The target was the RNA polymerase sigma factor RpoH from Clostridium, or possibly one domain of it.

Target sequence: MKNMNETVERIKSYKETLADIKELDFKIQELDGGISRRNENSLGIRLSKSNVVYSEAEEMFERKNELLAQKLEKDIQIKRINNALSILEPEEREIIKNIYINRKRYYIIQDKLNLSYQRIKQLEKQAILKMVKYVLPSW

Starting binder sequence: DEKELRRKVYVLAVLLKYYLSQDSPEAKQQAKIVANELEKAYKEHGHILTEEQKEQAEKLIEEAKNQ

Predicted structure:
Amino acid sequence: MKNMNETVERIKSYKETLADIKELDFKIQELDGGISRRNENSLGIRLSKSNVVYSEAEEMFERKNELLAQKLEKDIQIKRINNALSILEPEEREIIKNIYINRKRYYIIQDKLNLSYQRIKQLEKQAILKMVKYVLPSW
Amino acid sequence: DEKELRRKVYVLAVLLKYYLSQDSPEAKQQAKIVANELEKAYKEHGHILTEEQKEQAEKLIEEAKNQ
């Protein structure tokens, strides 16, 4: 039950997660330009021992790694959802895409599939149950 | 918190795998740095991992040493 709720939340966030990935890419590209410039300027400048001056280049690489880790996690989340969608029956997949990802009203998918509301809800539940083990991370 | 510590190890493993897939001198240097951090976190917190997770972490660390 808690796993089904988490699965639903990840599916509902699909478009936001895609947008987050693009935003993280933009931020990483901005840092790459700055890192290249600073690597040229930071050649040979380093204090040793306990008084090490915090390098701007090291700070930018650490920040890039933070952004990259966030992006990679979201990339995997999207791949997991896509894989989970791929194992559904066609009607189940259309229901999940329309209701959860595209947030359409139920009458739209009822008309498209020529199914009752009750049948749509039944297929929806069956689809989520199939998707749980693929959507949630193993770590 | 064990879940958060497991996630920290996982994030380092994902990052290491990414850098190992790159063919630049910069990526190789970052792979060594990340591998050292992963090995440290694994040594401190590896007991919270499953055997499969331990094998994945060890394989990535060894790959970084052999590049």

All structures and changes in binding were computational predictions, and none was confirmed by measurement.

Introduced into the binder, R to F at position 6 and V to A at position 9 lowered the predicted affinity. On the binder's first helix, V9 had rested against target W139, while R6 only grazed it. Alanine may have left that ring less supported, but the candidate could not be placed reliably. The starting design remained the template, the best design so far.

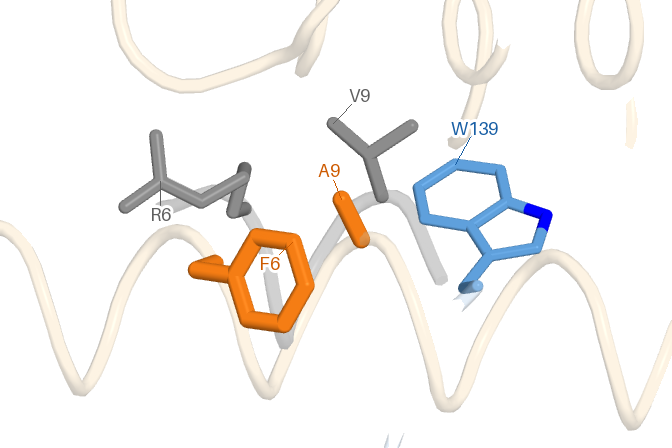
R to F at position 6 and V to A at position 9 are shown near target W139, with old side chains gray, new ones orange and target residues blue. Dashes in these pictures mark polar contacts in a single prediction; the description keeps to bonds found in a majority of the models.

With Y to V at position 10 and Q to M at position 53, the binder's predicted engagement with the target was impaired. Both original residues had lain against target W139, from the first and third helices respectively. The new binding mode was uncertain, although valine would offer far less surface than tyrosine. Neither edit was kept.

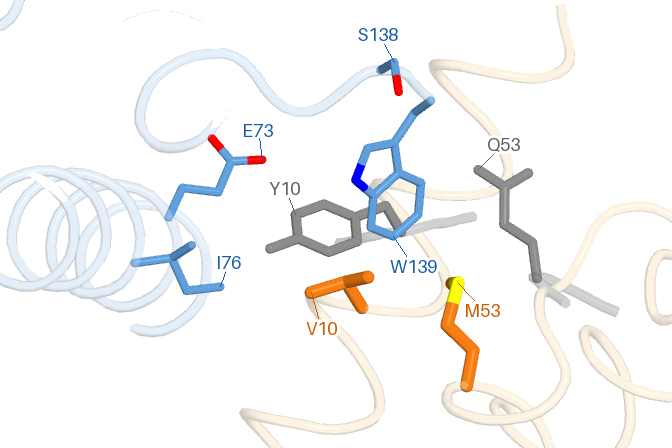
Y to V at position 10 and Q to M at position 53 are shown with target E73, I76, S138 and W139.

Engineered into the template, Y to H at position 18 and E to K at position 37 greatly tightened predicted binding. Binder H18 retained the tyrosine's contact with target L72 but not with L68. On the second helix, where E37 had lacked a steady partner, K37 formed a salt bridge with target E62. This charge pairing was a plausible source of the gain, though it was not tested alone. The candidate became the template.

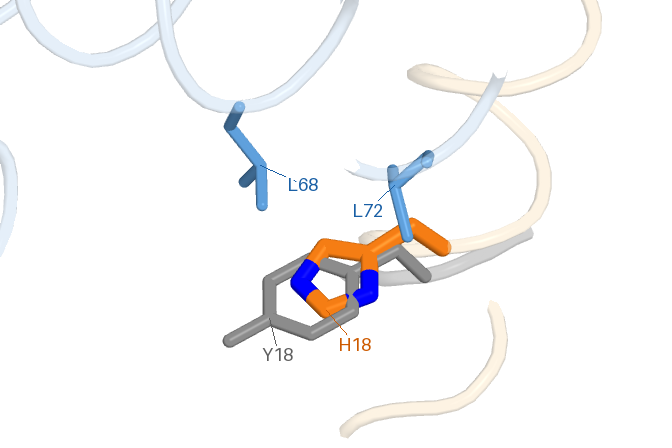
Y to H at position 18 is shown with target L68 and L72.

The candidate with Y to L at position 19 and E to I at position 26 fell far below the template in predicted binding. Binder Y19 had packed against target N65 and hydrogen-bonded to it, whereas leucine, lacking a polar group, scarcely reached it. I26 preserved the contact with target F61, but binder Q56 lost its hydrogen bond to target W139. The lost hydrogen bonds may explain the decline, and the edits were discarded.

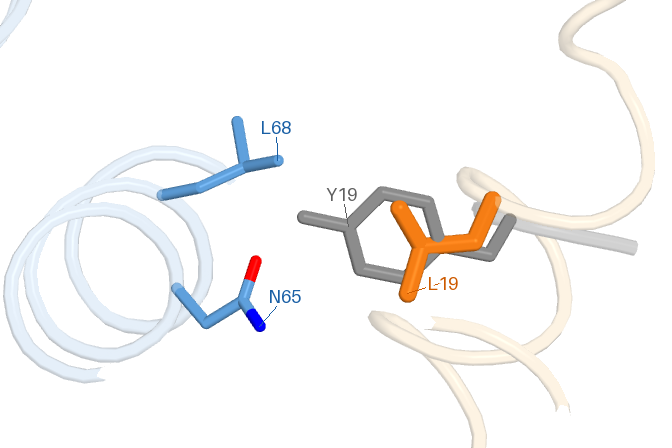
Y to L at position 19 is shown with target N65 and L68.

Once A to L at position 13 and E to D at position 26 were made, the template was predicted to be much the better binder, and it was retained. Binder A13 had lightly touched target W139, and E26 had lain against target F61. Leucine might have crowded the tryptophan, or the shorter aspartate fallen short of F61, but no dependable complex emerged to distinguish these possibilities.

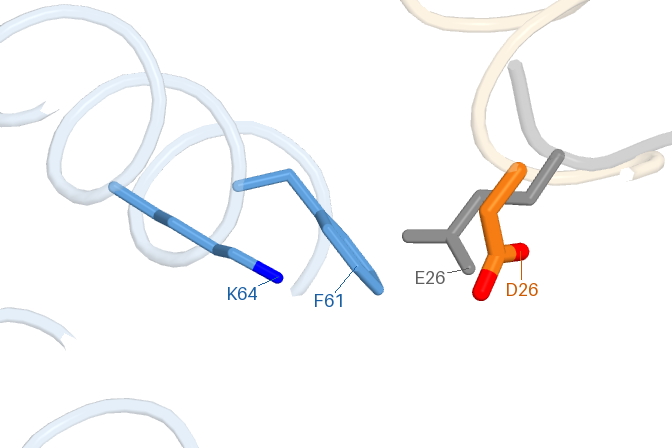
E to D at position 26 is shown with target F61 and K64.

Y to Q at position 10 and L to W at position 15 gave a severely compromised predicted affinity and were rejected. The edits removed the binder's aromatic ring beside target W139 and put a bulky indole where leucine had fitted against target N65 and L68. Either could have disturbed the fit, and the candidate's position on the target was unresolved.

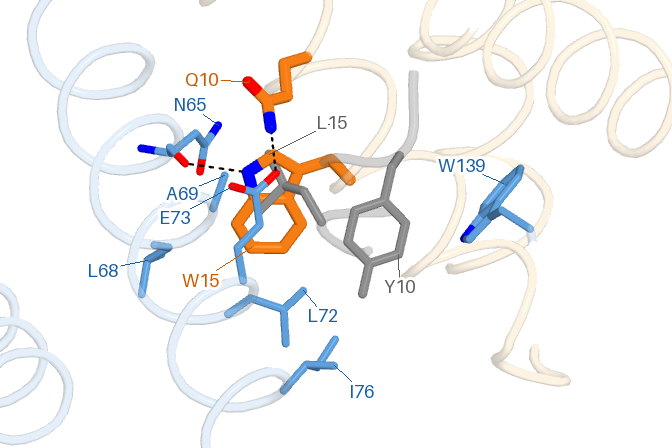
Y to Q at position 10 and L to W at position 15 are shown with target N65, L68, A69, L72, E73, I76 and W139.

When the binder took on K to Y at position 37 and A to M at position 57, its expected engagement was greatly impaired. Tyrosine could not reproduce the lysine's salt bridge with target E62, and methionine added bulk where the third helix had just brushed target W139. No credible pose was obtained, and the template stood.

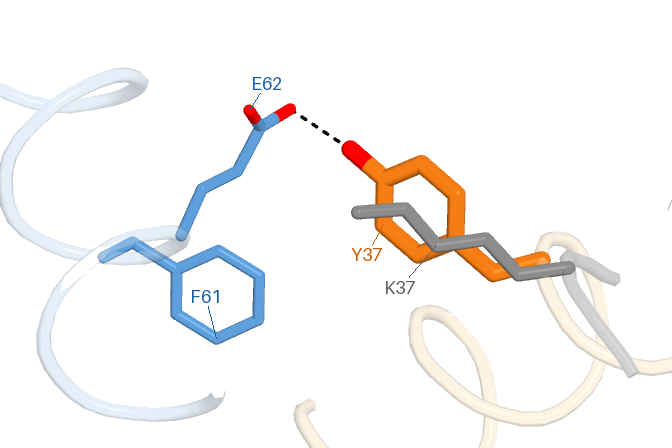
K to Y at position 37 is shown with target F61 and E62.

Placed in the template, Y to Q at position 10 and V to D at position 14 sharply loosened predicted binding and were dropped. Binder V14 had sat against target L72 and I76, a hydrophobic patch where burying a carboxylate would probably be costly. The contact between binder Y10 and target W139 was also given up, and the new arrangement remained undefined.

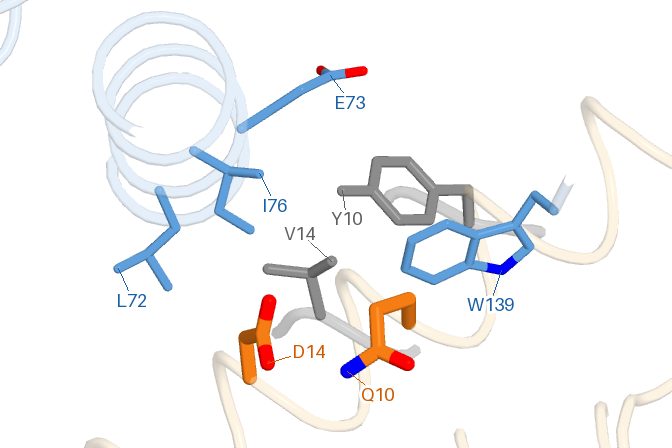
Y to Q at position 10 and V to D at position 14 are shown with target L72, E73, I76 and W139.

The candidate carrying L to Q at position 15 and K to E at position 37 was predicted to underperform the template by a wide margin. Glutamine put a polar group where leucine had met target N65 and L68, while glutamate replaced the partner of target E62 with a like charge. Both were plausible liabilities, though no trustworthy structure showed their effects. The template was unchanged.

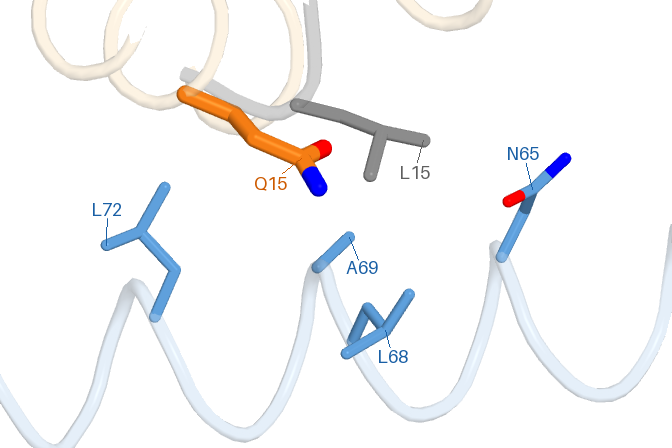
L to Q at position 15 is shown with target N65, L68, A69 and L72.

With R to H at position 7 and V to I at position 14, the template was surpassed in predicted binding. Binder H7 still packed against target E73, with a hydrogen bond replacing the arginine's salt bridge. I14, larger by one carbon, kept target L72 and I76 and also reached E73, while binder Y19 gained contact with target L68. Fuller packing may have accounted for the improvement, and both edits were carried forward.

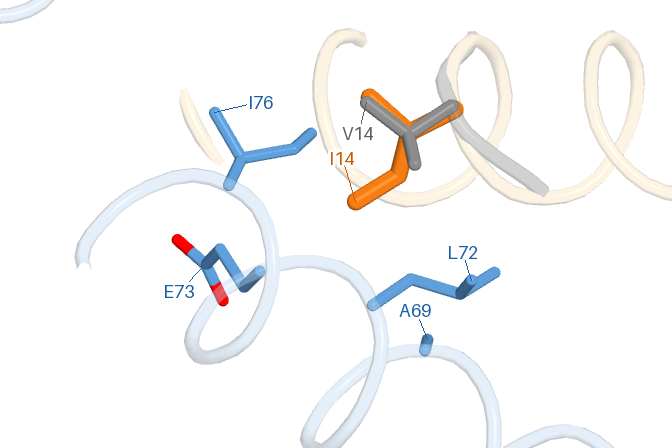
V to I at position 14 is shown with target A69, L72, E73 and I76.

Introduction of E to P at position 4 and Q to E at position 56 left the predicted affinity essentially conserved. Binder position 4 had no lasting target contact in either form. Q56 had packed against and hydrogen-bonded to target W139, whereas E56 only skimmed it, suggesting that this interaction was dispensable here. The template was kept.

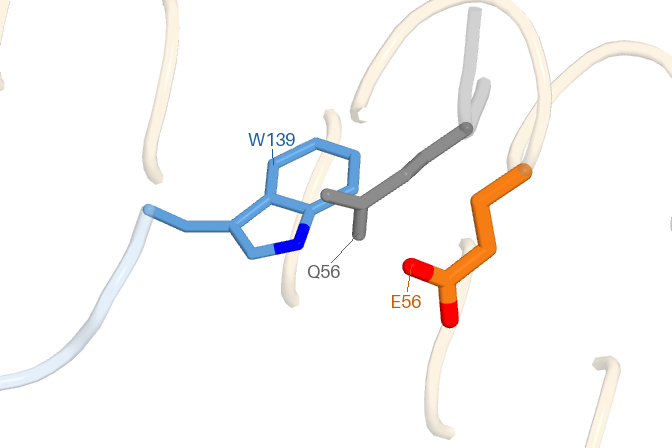
Q to E at position 56 is shown with target W139.

After the binder acquired L to F at position 15 and Q to F at position 56, its predicted engagement was heavily impaired, and neither edit was adopted. The candidate could not be docked with confidence. Since losing the contacts of Q56 with target W139 had just been tolerated, the likelier cause was aromatic bulk, either beside that tryptophan or where binder L15 had met target N65 and L68.

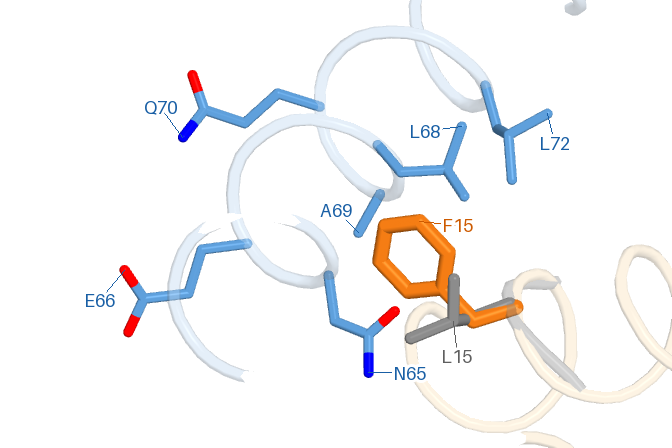
L to F at position 15 is shown, overlaid on the earlier design's pose, with target N65, E66, L68, A69, Q70 and L72.

Built into the template, R to T at position 6 and H to Y at position 18 roughly preserved predicted binding and were not taken further. Threonine made less contact with target W139 than arginine had, and binder Q53 lost a hydrogen bond to the backbone of target S138. Both rings at position 18 lay against target L68 and L72 in this background. Their apparent equivalence pointed to K37 as the main source of the earlier large gain.

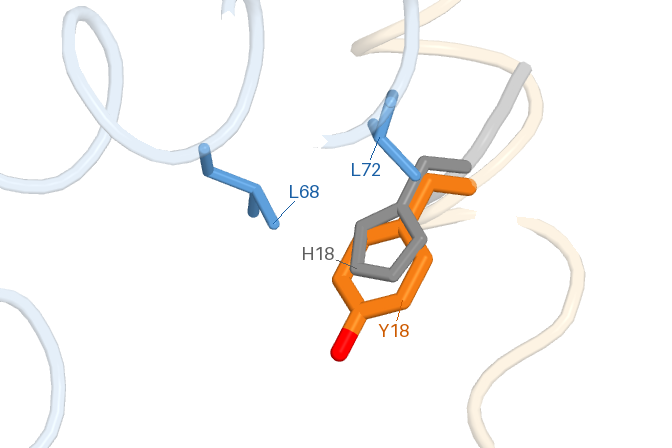
H to Y at position 18 is shown with target L68 and L72.

The candidate with Y to H at position 19 and E to N at position 26 paralleled the template in predicted binding and did not replace it. Binder H19 gave up packing against target N65 and L68 but kept the hydrogen bond to N65. N26 stayed against target F61 without the glutamate's salt bridge to target K64. Set beside the leucine candidate, this suggested that hydrogen bonding mattered more than bulk at position 19.

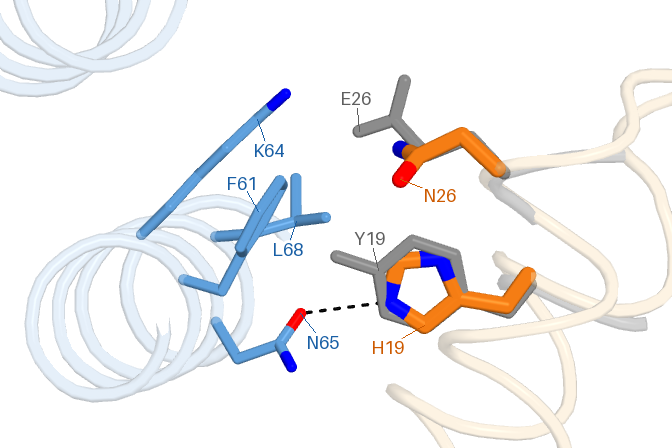
Y to H at position 19 and E to N at position 26 are shown with target F61, K64, N65 and L68.

When V to Q at position 9 and V to L at position 11 went ahead, the template was outperformed in predicted binding. Binder V11 had only grazed target A69 and E73, and the longer leucine settled against both, perhaps filling a gap. Q9 drew back from target W139, but binder A13 now packed against that ring, while Y19 lost contact with target L68. The contributions could not be separated, and the candidate became the template.

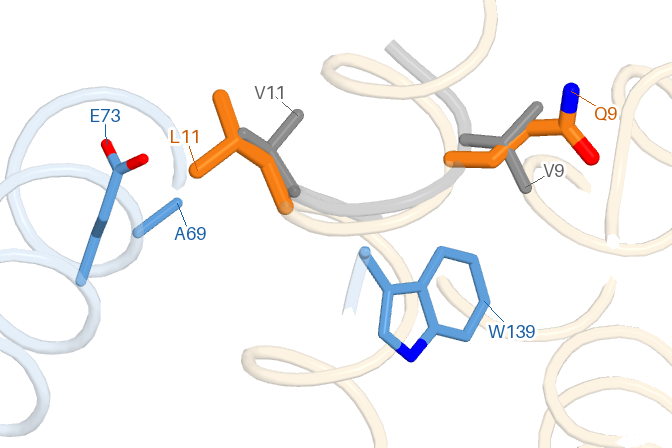
V to Q at position 9 and V to L at position 11 are shown with target A69, E73 and W139.

Together, I to V at position 14 and H to R at position 18 markedly compromised the predicted affinity and were set aside. Binder V14 kept target L72 and I76 but lost E73, and R18 kept target L72 but lost L68. Valine had served in earlier templates, so a flexible, charged arginine beside the two leucines may have added to the cost of thinner packing.

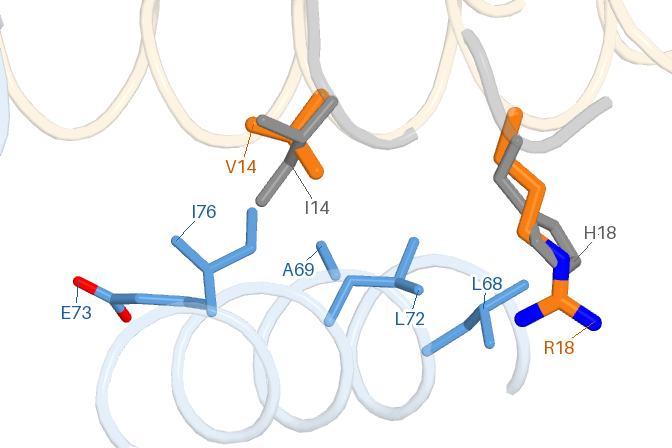
I to V at position 14 and H to R at position 18 are shown with target L68, A69, L72, E73 and I76.

The best design overall carried H7, Q9, L11, I14, H18 and K37 in place of the starting residues. It had a confidently modelled interface and was predicted to bind far better than the starting design.

Final binder sequence: DEKELRHKQYLLAILLKHYLSQDSPEAKQQAKIVANKLEKAYKEHGHILTEEQKEQAEKLIEEAKNQ

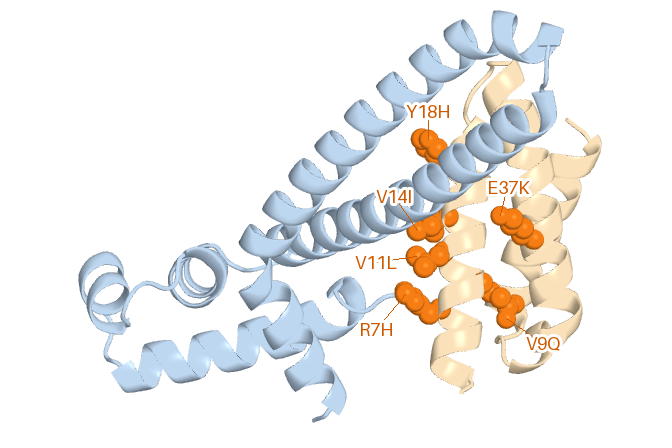
The final complex is shown with the target pale blue, the binder pale orange and side chains differing from the start as orange spheres.

Because every candidate paired two edits, preferences at single positions remained inferences. Along the target helix from N65 to I76, the predictions favored aliphatic side chains at binder positions 11, 14 and 15, namely leucine, isoleucine and leucine, with histidine or tyrosine at 18. They also favored polar partners: lysine at 37 for target E62, histidine at 7 for target E73, and tyrosine or histidine at 19 for target N65, which binder Q30 also engaged. Target W139 was held by binder R6, Y10, A13, L49, Q53 and Q56, and every candidate lacking Y10 fared worse.

The predictions disfavored candidates with aspartate at 14, aromatic or polar residues at 15, arginine at 18, leucine at 19, loss of the positive charge at 37, or added bulk at 13, 56 or 57 beside target W139.